User: The target is the uncharacterized protein PA3808 from Pseudomonas aeruginosa: MSLKWTDVLEIAIQLDESKPEVDPRYVNFVDLRRWVVELPEFSDDPQRSGEKVLEAIQAAWIEERD

The starting antibody Fv, with heavy (HC) and light (LC) chains each numbered sequentially, is: VH: EVQLVESGGGLVQPGRSLRLSCTASGFTYELNITDWVRQAPGKGLEWVAEIFKYKDFPHTEYAESVKGRFTISRDDSKSIVYLQMNSLRTEDTALYYCTRTDIRIILSGPPDRKFVWGKGTTVTVSS VL: DIQMTQSPSSVSASVGDRVTITCRASQSISNRLNWYQQKPGKAPKLLIYKASKLASGVPSRFSGSGSGTDFTLTISSLQPEDFASYFCQQYRSYPRTFGGGTKVEME

Predicted structure:
């Protein structure tokens, strides 16, 4: 399976599973972008991350953690 | 309180089109997920399509059986999610539900969630 | 696709009984599992999300447990309004998939 930046819910689930120690409420977007790009199935242009998609991923990750 | 009302079902011949509407009322949170789920007579539930939205960022997914034929979309000004169903087949005959999860992120506590199903609208595809 | 195998397909029970329903996923879904109740002619109602979290307004006699592939819904003391069908659904992966259902009926 391949992950694109737009796969916000799937990315959030994989981040929640792989980074249980991280509190998603307080992540910075430099770390968030790097962690998404590092997901094993990630296969999108690393430079295509805009602030809007990172904000959406963070919101979904907060919901997943709860 | 979120309520969902589906409409647009009916009897159509194979190969024709229908558009279903899922009309939401009540508070709309910035993170929301709407799904179409169908239940054929005497069968279990089958997921059809999903639209995710966070503010102005949308994303859609489809079941393989409907890809290329069905399109999920939204009109925020009317609070409606649509399912455009083209090239209908007899196996698309089912009761179609919309379901929605609205989430408000609260930085100091647990997210607030609302989850609701509509009552369904019947689609019959028969010659 | 992740297959959800639900058992039993039906249960005959009396008011006050403890009822246990299971779902098994064909691969790990971590905790991304919903439980629904559906009465004839009505839309499903969410009982449990994230395998174990009680949805708002759902009585505490309902509980969910499990992670990975094996999940359980328990009704600790069956009430007359609990005679219904129950479905699990995974939301870990697309497509979302449902168990075949369990009908809980009066003995």
């Amino acid at each position: 399976m391949s992950l694109k930046w737009t796969d916000v819910l799937e990315i959030a689930i994989q981040l929640d599973e792989s980074k249980p120690e991280v509190d998603p409420r307080y992540v910075n977007f430099v770390d968030l972008r790097r962690w998404v790009v590092e997901l094993p199935e990630f296969s999108d242009d690393p430079q295509r991350s805009g602030e809007k998609v990172l904000e959406a991923i963070q919101a979904a990750w907060i919901e997943e953690r709860d | 309180e979120v309520q969902l009302v589906e409409s647009g079902g009916g009897l159509v011949q194979p190969g024709r089109s229908l558009r279903l509407s899922c009309t939401a009322s009540g508070f709309t949170y910035e993170l929301n997920i709407t799904d179409w789920v169908r239940q054929a007579p005497g069968k279990g539930l089958e997921w059809v399509a999903e639209i995710f939205k966070y503010k102005d960022f949308p994303h859609t997914e489809y079941a393989e059986s409907v890809k290329g034929r069905f399109t999920i979309s939204r009109d925020d000004s009317k609070s409606i999610v649509y399912l455009q169903m083209n090239s209908l087949r007899t196996e698309d005959t089912a009761l179609y539900y919309c379901t929605r999860t609205d989430i408000r992120i609260i930085l100091s506590g647990p997210p607030d969630r609302k989850f609701v199903w509509g009552k369904g609208t019947t689609v019959t595809v028969s010659s | 696709d992740i297959q959800m195998t639900q058992s039993p397909s039906s249960v005959s029970a009396s008011v006050g009984d403890r009822v246990t329903i299971t779902c098994r996923a064909s691969q790990s879904i971590s905790n991304r599992l919903n439980w629904y109740q559906q009465k004839p002619g009505k839309a499903p109602k969410l009982l449990i999300y994230k395998a174990s979290k009680l949805a708002s307004g759902v009585p505490s006699r309902f509980s969910g447990s499990g992670s990975g592939t094996d999940f359980t819904l328990t009704i600790s003391s069956l009430q007359p309004e609990d005679f219904a069908s129950y479905f699990c659904q995974q939301y870990r992966s697309y497509p979302r998939t449902f168990g075949g259902g369990t009908k809980v009926e009066m003995e």

Expert: Every structure and binding outcome here is a computed prediction, not a measurement.

User: What does HC P111V do?

Expert: It brings a predicted gain and becomes the baseline. In CDR-H3, the proline rests against target D66, while valine reaches both D66 and E63. That broader contact may help in this setting.

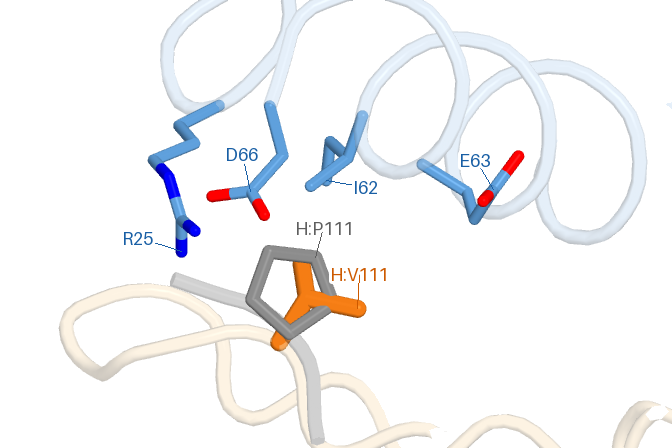
HC P111V near target R25, I62, E63 and D66, with the old side chain gray, the new one orange and target residues blue. Throughout, dashed lines are the polar contacts of just the one model drawn; a bond that most other predictions lack is treated as absent in the text.

User: And HC S108G, in the same loop?

Expert: The prediction hardly moves, so the baseline stays. Serine and glycine both only graze target R25. HC L107 loses its backbone hydrogen bond to R25, at no evident cost.

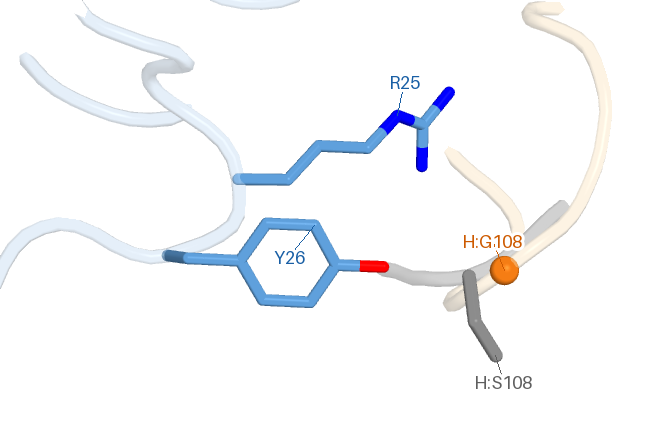
HC S108G beside target R25 and Y26.

User: What about HC F52I with HC V111P?

Expert: This variant takes a large predicted loss and is dropped. In CDR-H2, HC F52 covers target V8 and L9, whereas the smaller isoleucine reaches only L9. The restored proline still meets target E63 and D66. Reduced hydrophobic coverage may contribute, but the variant also undoes the earlier valine edit.

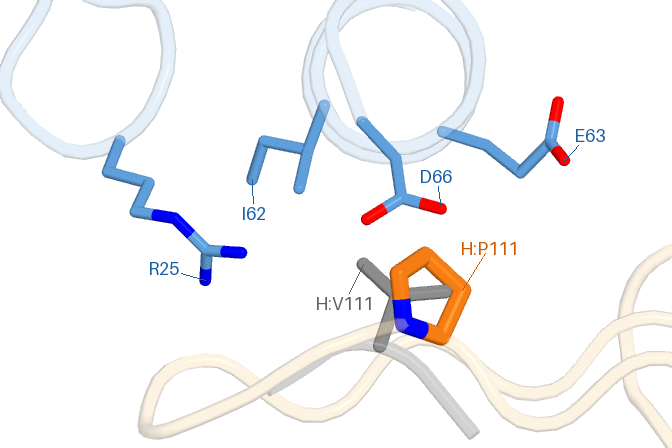
HC V111P with target R25, I62, E63 and D66.

User: How do HC I103N and LC K53Y fare?

Expert: They give a predicted loss, and neither is kept. The CDR-H3 asparagine lies against target E63 as isoleucine does, while the CDR-L2 tyrosine gives up lysine's faint contact with target D66. Elsewhere, the salt bridge from HC K55 to target E55 disappears. Removing a positive charge near acidic residues may hurt, though the edits cannot be separated.

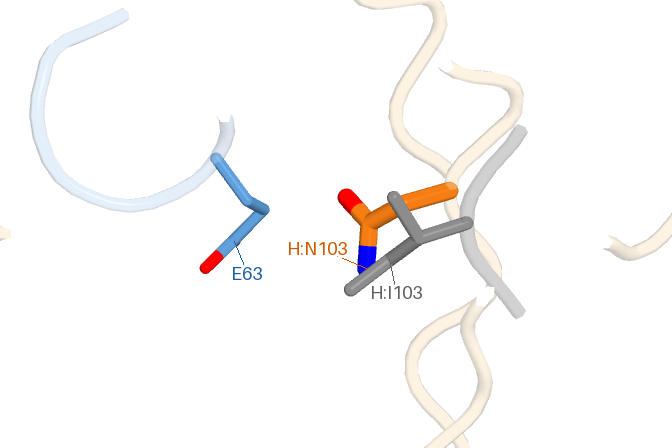
HC I103N next to target E63.

User: Suppose HC I106P comes with LC Y91R.

Expert: The result is a predicted gain, and both join the baseline. Proline keeps the backbone hydrogen bond to target R25, and the CDR-L3 arginine, like tyrosine, only brushes target I13. LC K50 gains a salt bridge to target E63, while LC R32 loses one to target E17. Proline may stiffen CDR-H3, and arginine may suit the acidic surface, but neither earns the credit alone.

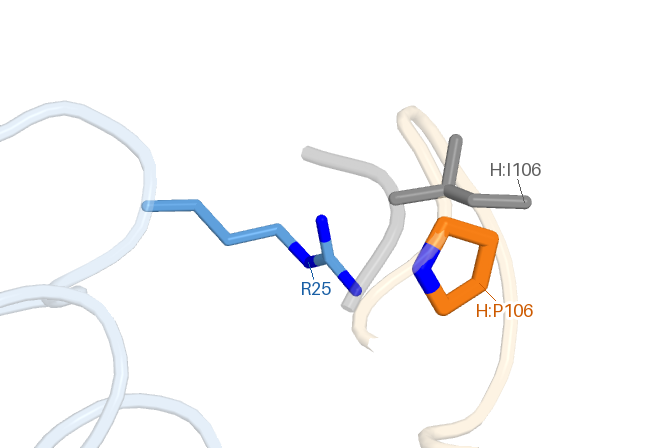
HC I106P beside target R25.

User: What happens with HC R113D?

Expert: A large predicted loss follows, so arginine stays. This CDR-H3 residue forms salt bridges with target E63 and D66 and hydrogen bonds to the E63 backbone. Aspartate holds no stable contact. The likely cause is that it removes those bonds and brings negative charge toward an acidic patch.

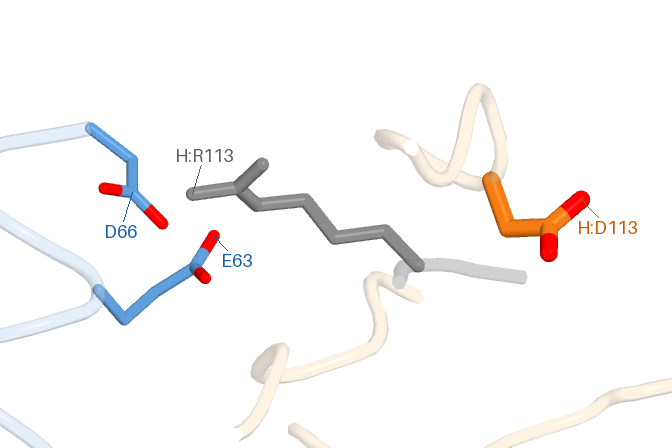
HC R113D with target E63 and D66.

User: And HC V111P together with LC R92Y?

Expert: Predicted binding is about level, leaving the baseline in place. In CDR-L3, tyrosine stays against target I13 but trades arginine's salt bridges with target E10 and E17 for a hydrogen bond to Q14. Proline still touches target D66, without valine's backbone bond there or its contact with E63. New packing by HC F57 may compensate.

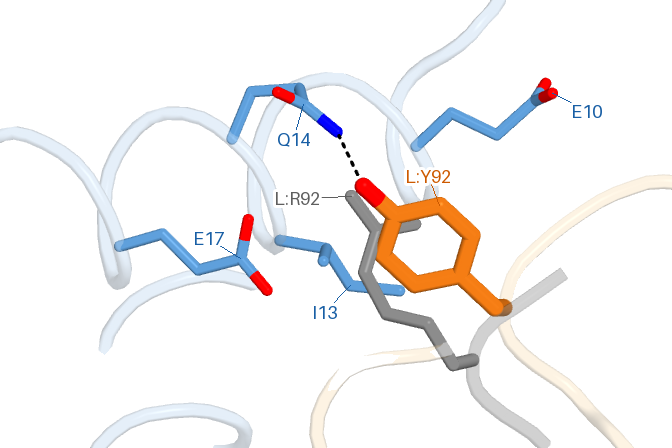
LC R92Y among target E10, I13, Q14 and E17.

User: What comes of HC F57W plus HC S108W?

Expert: There is no clear predicted change, and neither carries forward. The CDR-H2 phenylalanine touches target K52 and V53, while tryptophan covers T6, V8, V53 and A56. HC W108 merely skims target R25, as serine does. Other contacts fall away, including HC I33 on target L9, perhaps offsetting the wider coverage.

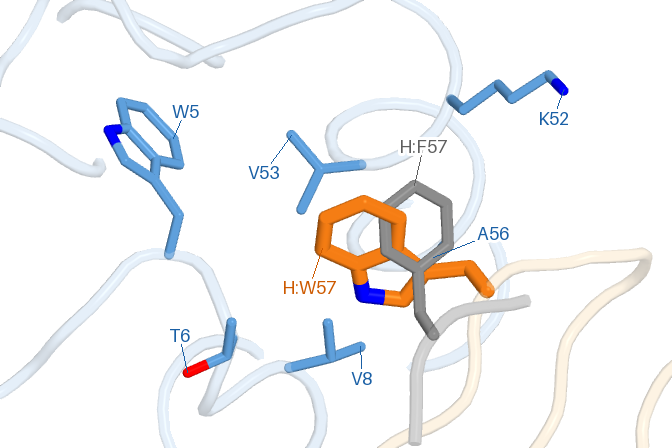
HC F57W with target W5, T6, V8, K52, V53 and A56.

User: How about HC P58T with HC V111P?

Expert: This pair yields a predicted gain and sets the new baseline. Neither residue at HC position 58 steadily contacts the target, and HC P111 again gives up valine's contact with target E63 and backbone bond to D66. In CDR-H2, however, HC D56 now meets target K52, and HC F57 shifts from K52 onto target T6 and V8. Threonine may let that loop settle differently, although no variant isolates it.

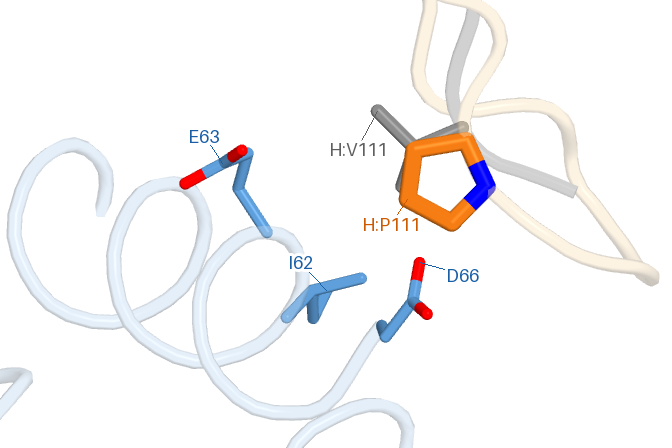
HC V111P near target I62, E63 and D66.

User: What if LC R92Y is paired with LC R96V?

Expert: The prediction is essentially unchanged, and so the baseline holds. Tyrosine loses the salt bridges to target E10 and E17 but lies against I13 and E17, hydrogen bonding to the latter, which may be a fair exchange. Valine, also in CDR-L3, loses only a marginal contact with target L9.

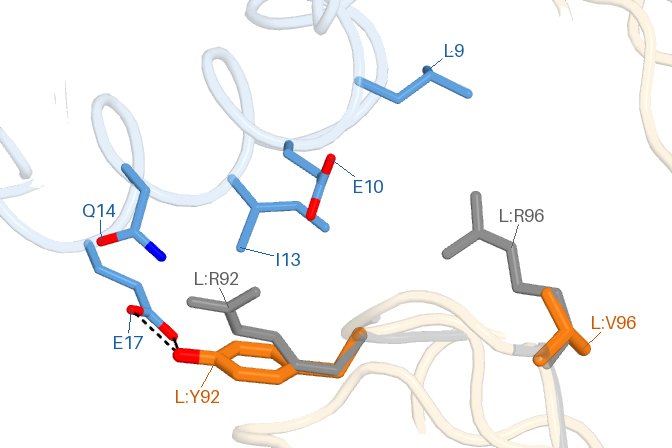
LC R92Y and LC R96V with target L9, E10, I13, Q14 and E17.

User: And HC P106N with HC K114F?

Expert: They come out about even in the prediction and are not kept. Asparagine preserves the hydrogen bond to target R25, presumably because it uses the binder's backbone. At HC position 114, neither lysine nor phenylalanine has a lasting target contact.

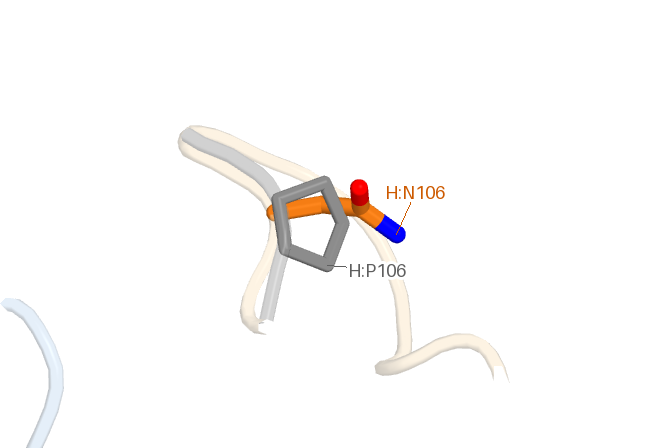
HC P106N, with no target residue close enough to be drawn.

User: What do HC I103A and LC R32I do?

Expert: Neither a gain nor a loss is predicted, so the baseline stands. Alanine largely withdraws from target E63. In CDR-L1, isoleucine exchanges arginine's salt bridge with target E64 for hydrophobic contact with target I13. New hydrogen bonds from HC R113 and LC K53 to the backbone of target D66 may help balance this.

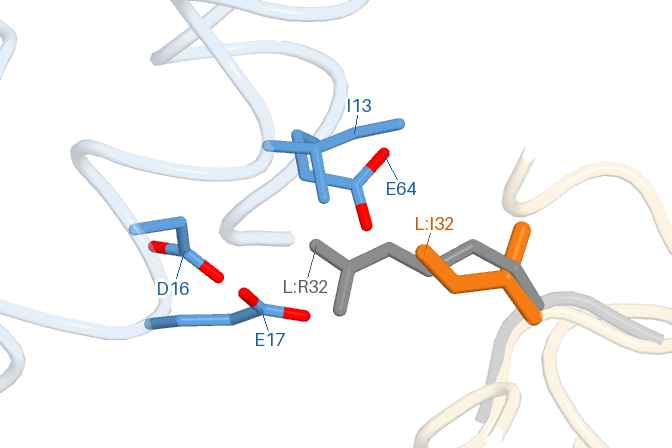
LC R32I among target I13, D16, E17 and E64.

User: How does HC F52I fare alongside LC R96Y?

Expert: It shows a slight predicted loss, and the pair is set aside. Isoleucine again keeps target L9 but loses V8, while tyrosine, like arginine, scarcely reaches L9. Both variants with HC F52I lose ground, which suggests the ring matters, though each includes another edit.

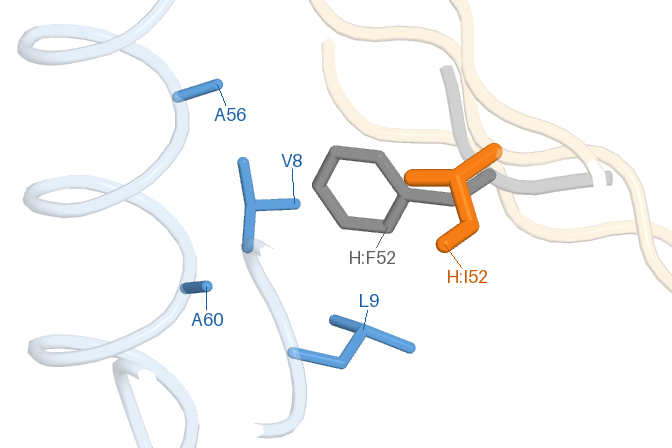
HC F52I with target V8, L9, A56 and A60.

User: What about HC K55H and LC S30D?

Expert: Predicted binding stays much the same, and neither is adopted. Histidine drops the CDR-H2 lysine's faint contact with target E55. In CDR-L1, aspartate puts a negative charge near target E17, which serine only grazes. The contacts do not show why that repulsion is tolerated.

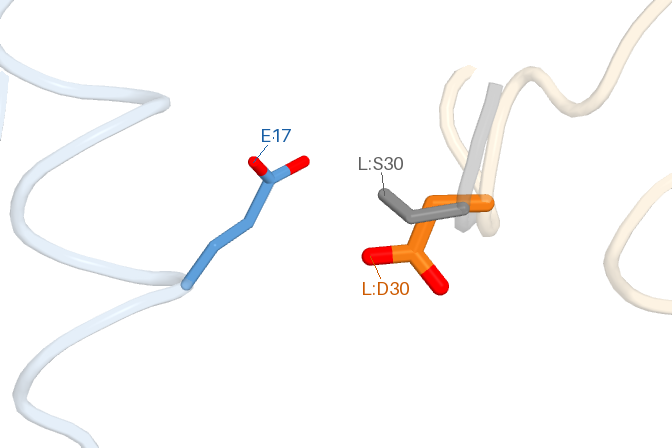
LC S30D beside target E17.

User: And LC R32E with LC Y94W?

Expert: That is a predicted loss, so the baseline remains. Glutamate touches target I13 but replaces the salt bridge to target E64 with a like-charge encounter. The CDR-L3 tryptophan skims target D7 and L9, where tyrosine skims only L9. Since the variant with neutral LC I32 holds level, repulsion is a likelier cause than the missing bridge, though tryptophan may contribute.

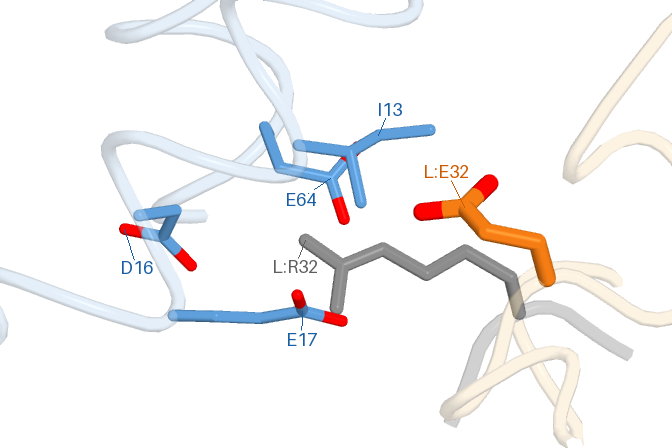
LC R32E with target I13, D16, E17 and E64.

User: What follows from HC P106T plus HC R113Y?

Expert: A slight loss is predicted, and both are left out. Threonine retains the backbone bond to target R25. Tyrosine forfeits arginine's salt bridges to target E63 and D66, yet still rests against E63 and hydrogen bonds to it. That remaining contact, with no added negative charge, may explain why the loss is milder than with aspartate.

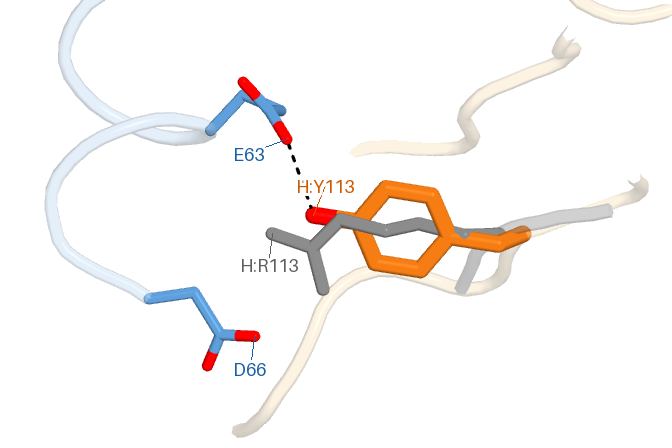
HC R113Y near target E63 and D66.

User: How does LC K53R compare?

Expert: It makes no appreciable predicted difference, so lysine stays. Both residues form a salt bridge with target D66. Arginine adds a hydrogen bond to that residue's backbone, but LC K50 loses its bridge to target E63, possibly cancelling the benefit.

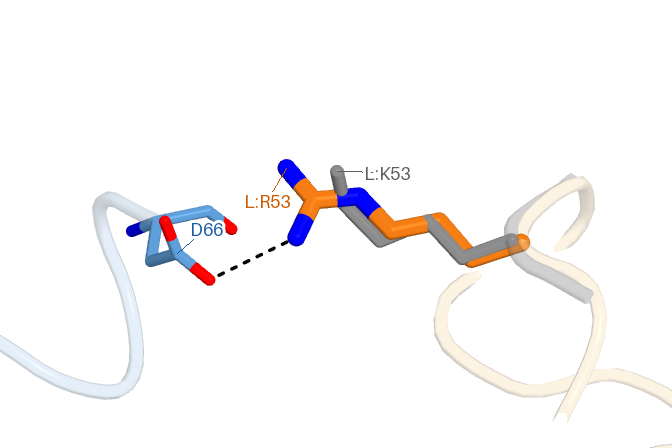
LC K53R beside target D66.

User: Which design is best overall, and what does this target want?

Expert: The best carries HC P58T, HC I106P and LC Y91R, with HC position 111 back at proline, for a large predicted gain over the start. Its sequence is: VH: EVQLVESGGGLVQPGRSLRLSCTASGFTYELNITDWVRQAPGKGLEWVAEIFKYKDFTHTEYAESVKGRFTISRDDSKSIVYLQMNSLRTEDTALYYCTRTDIRIPLSGPPDRKFVWGKGTTVTVSS VL: DIQMTQSPSSVSASVGDRVTITCRASQSISNRLNWYQQKPGKAPKLLIYKASKLASGVPSRFSGSGSGTDFTLTISSLQPEDFASYFCQQRRSYPRTFGGGTKVEME

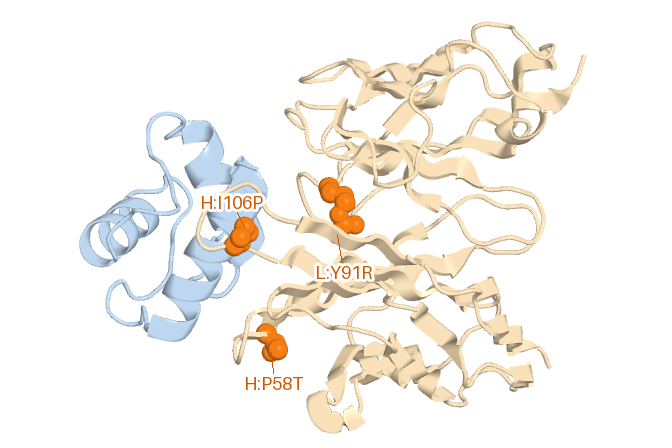
The whole final complex, with the target pale blue, the binder pale orange and side chains that differ from the start as orange spheres.

The predictions favor positive side chains facing the target's acidic E63, E64 and D66. The clearest case is HC R113, accompanied by LC R32, LC K50 and LC K53. LC position 92, facing target I13 and E17, appears to accept arginine or tyrosine.

They also favor hydrophobic cover on the target's helices: aromatic HC F52 over target V8 and L9, with HC Y54, HC F57 and HC I105 along the stretch from target V53 to I62. Target R25 is held by the CDR-H3 backbone, with room for varied side chains at HC positions 106 and 108. The retained edits add no direct contacts of their own, so they may work through loop shape and overall charge.

The predictions argue against an acidic residue at HC position 113, probably against one at LC position 32, and more tentatively against shrinking HC F52. Extra bulk at HC positions 57 and 108 together brings no predicted gain.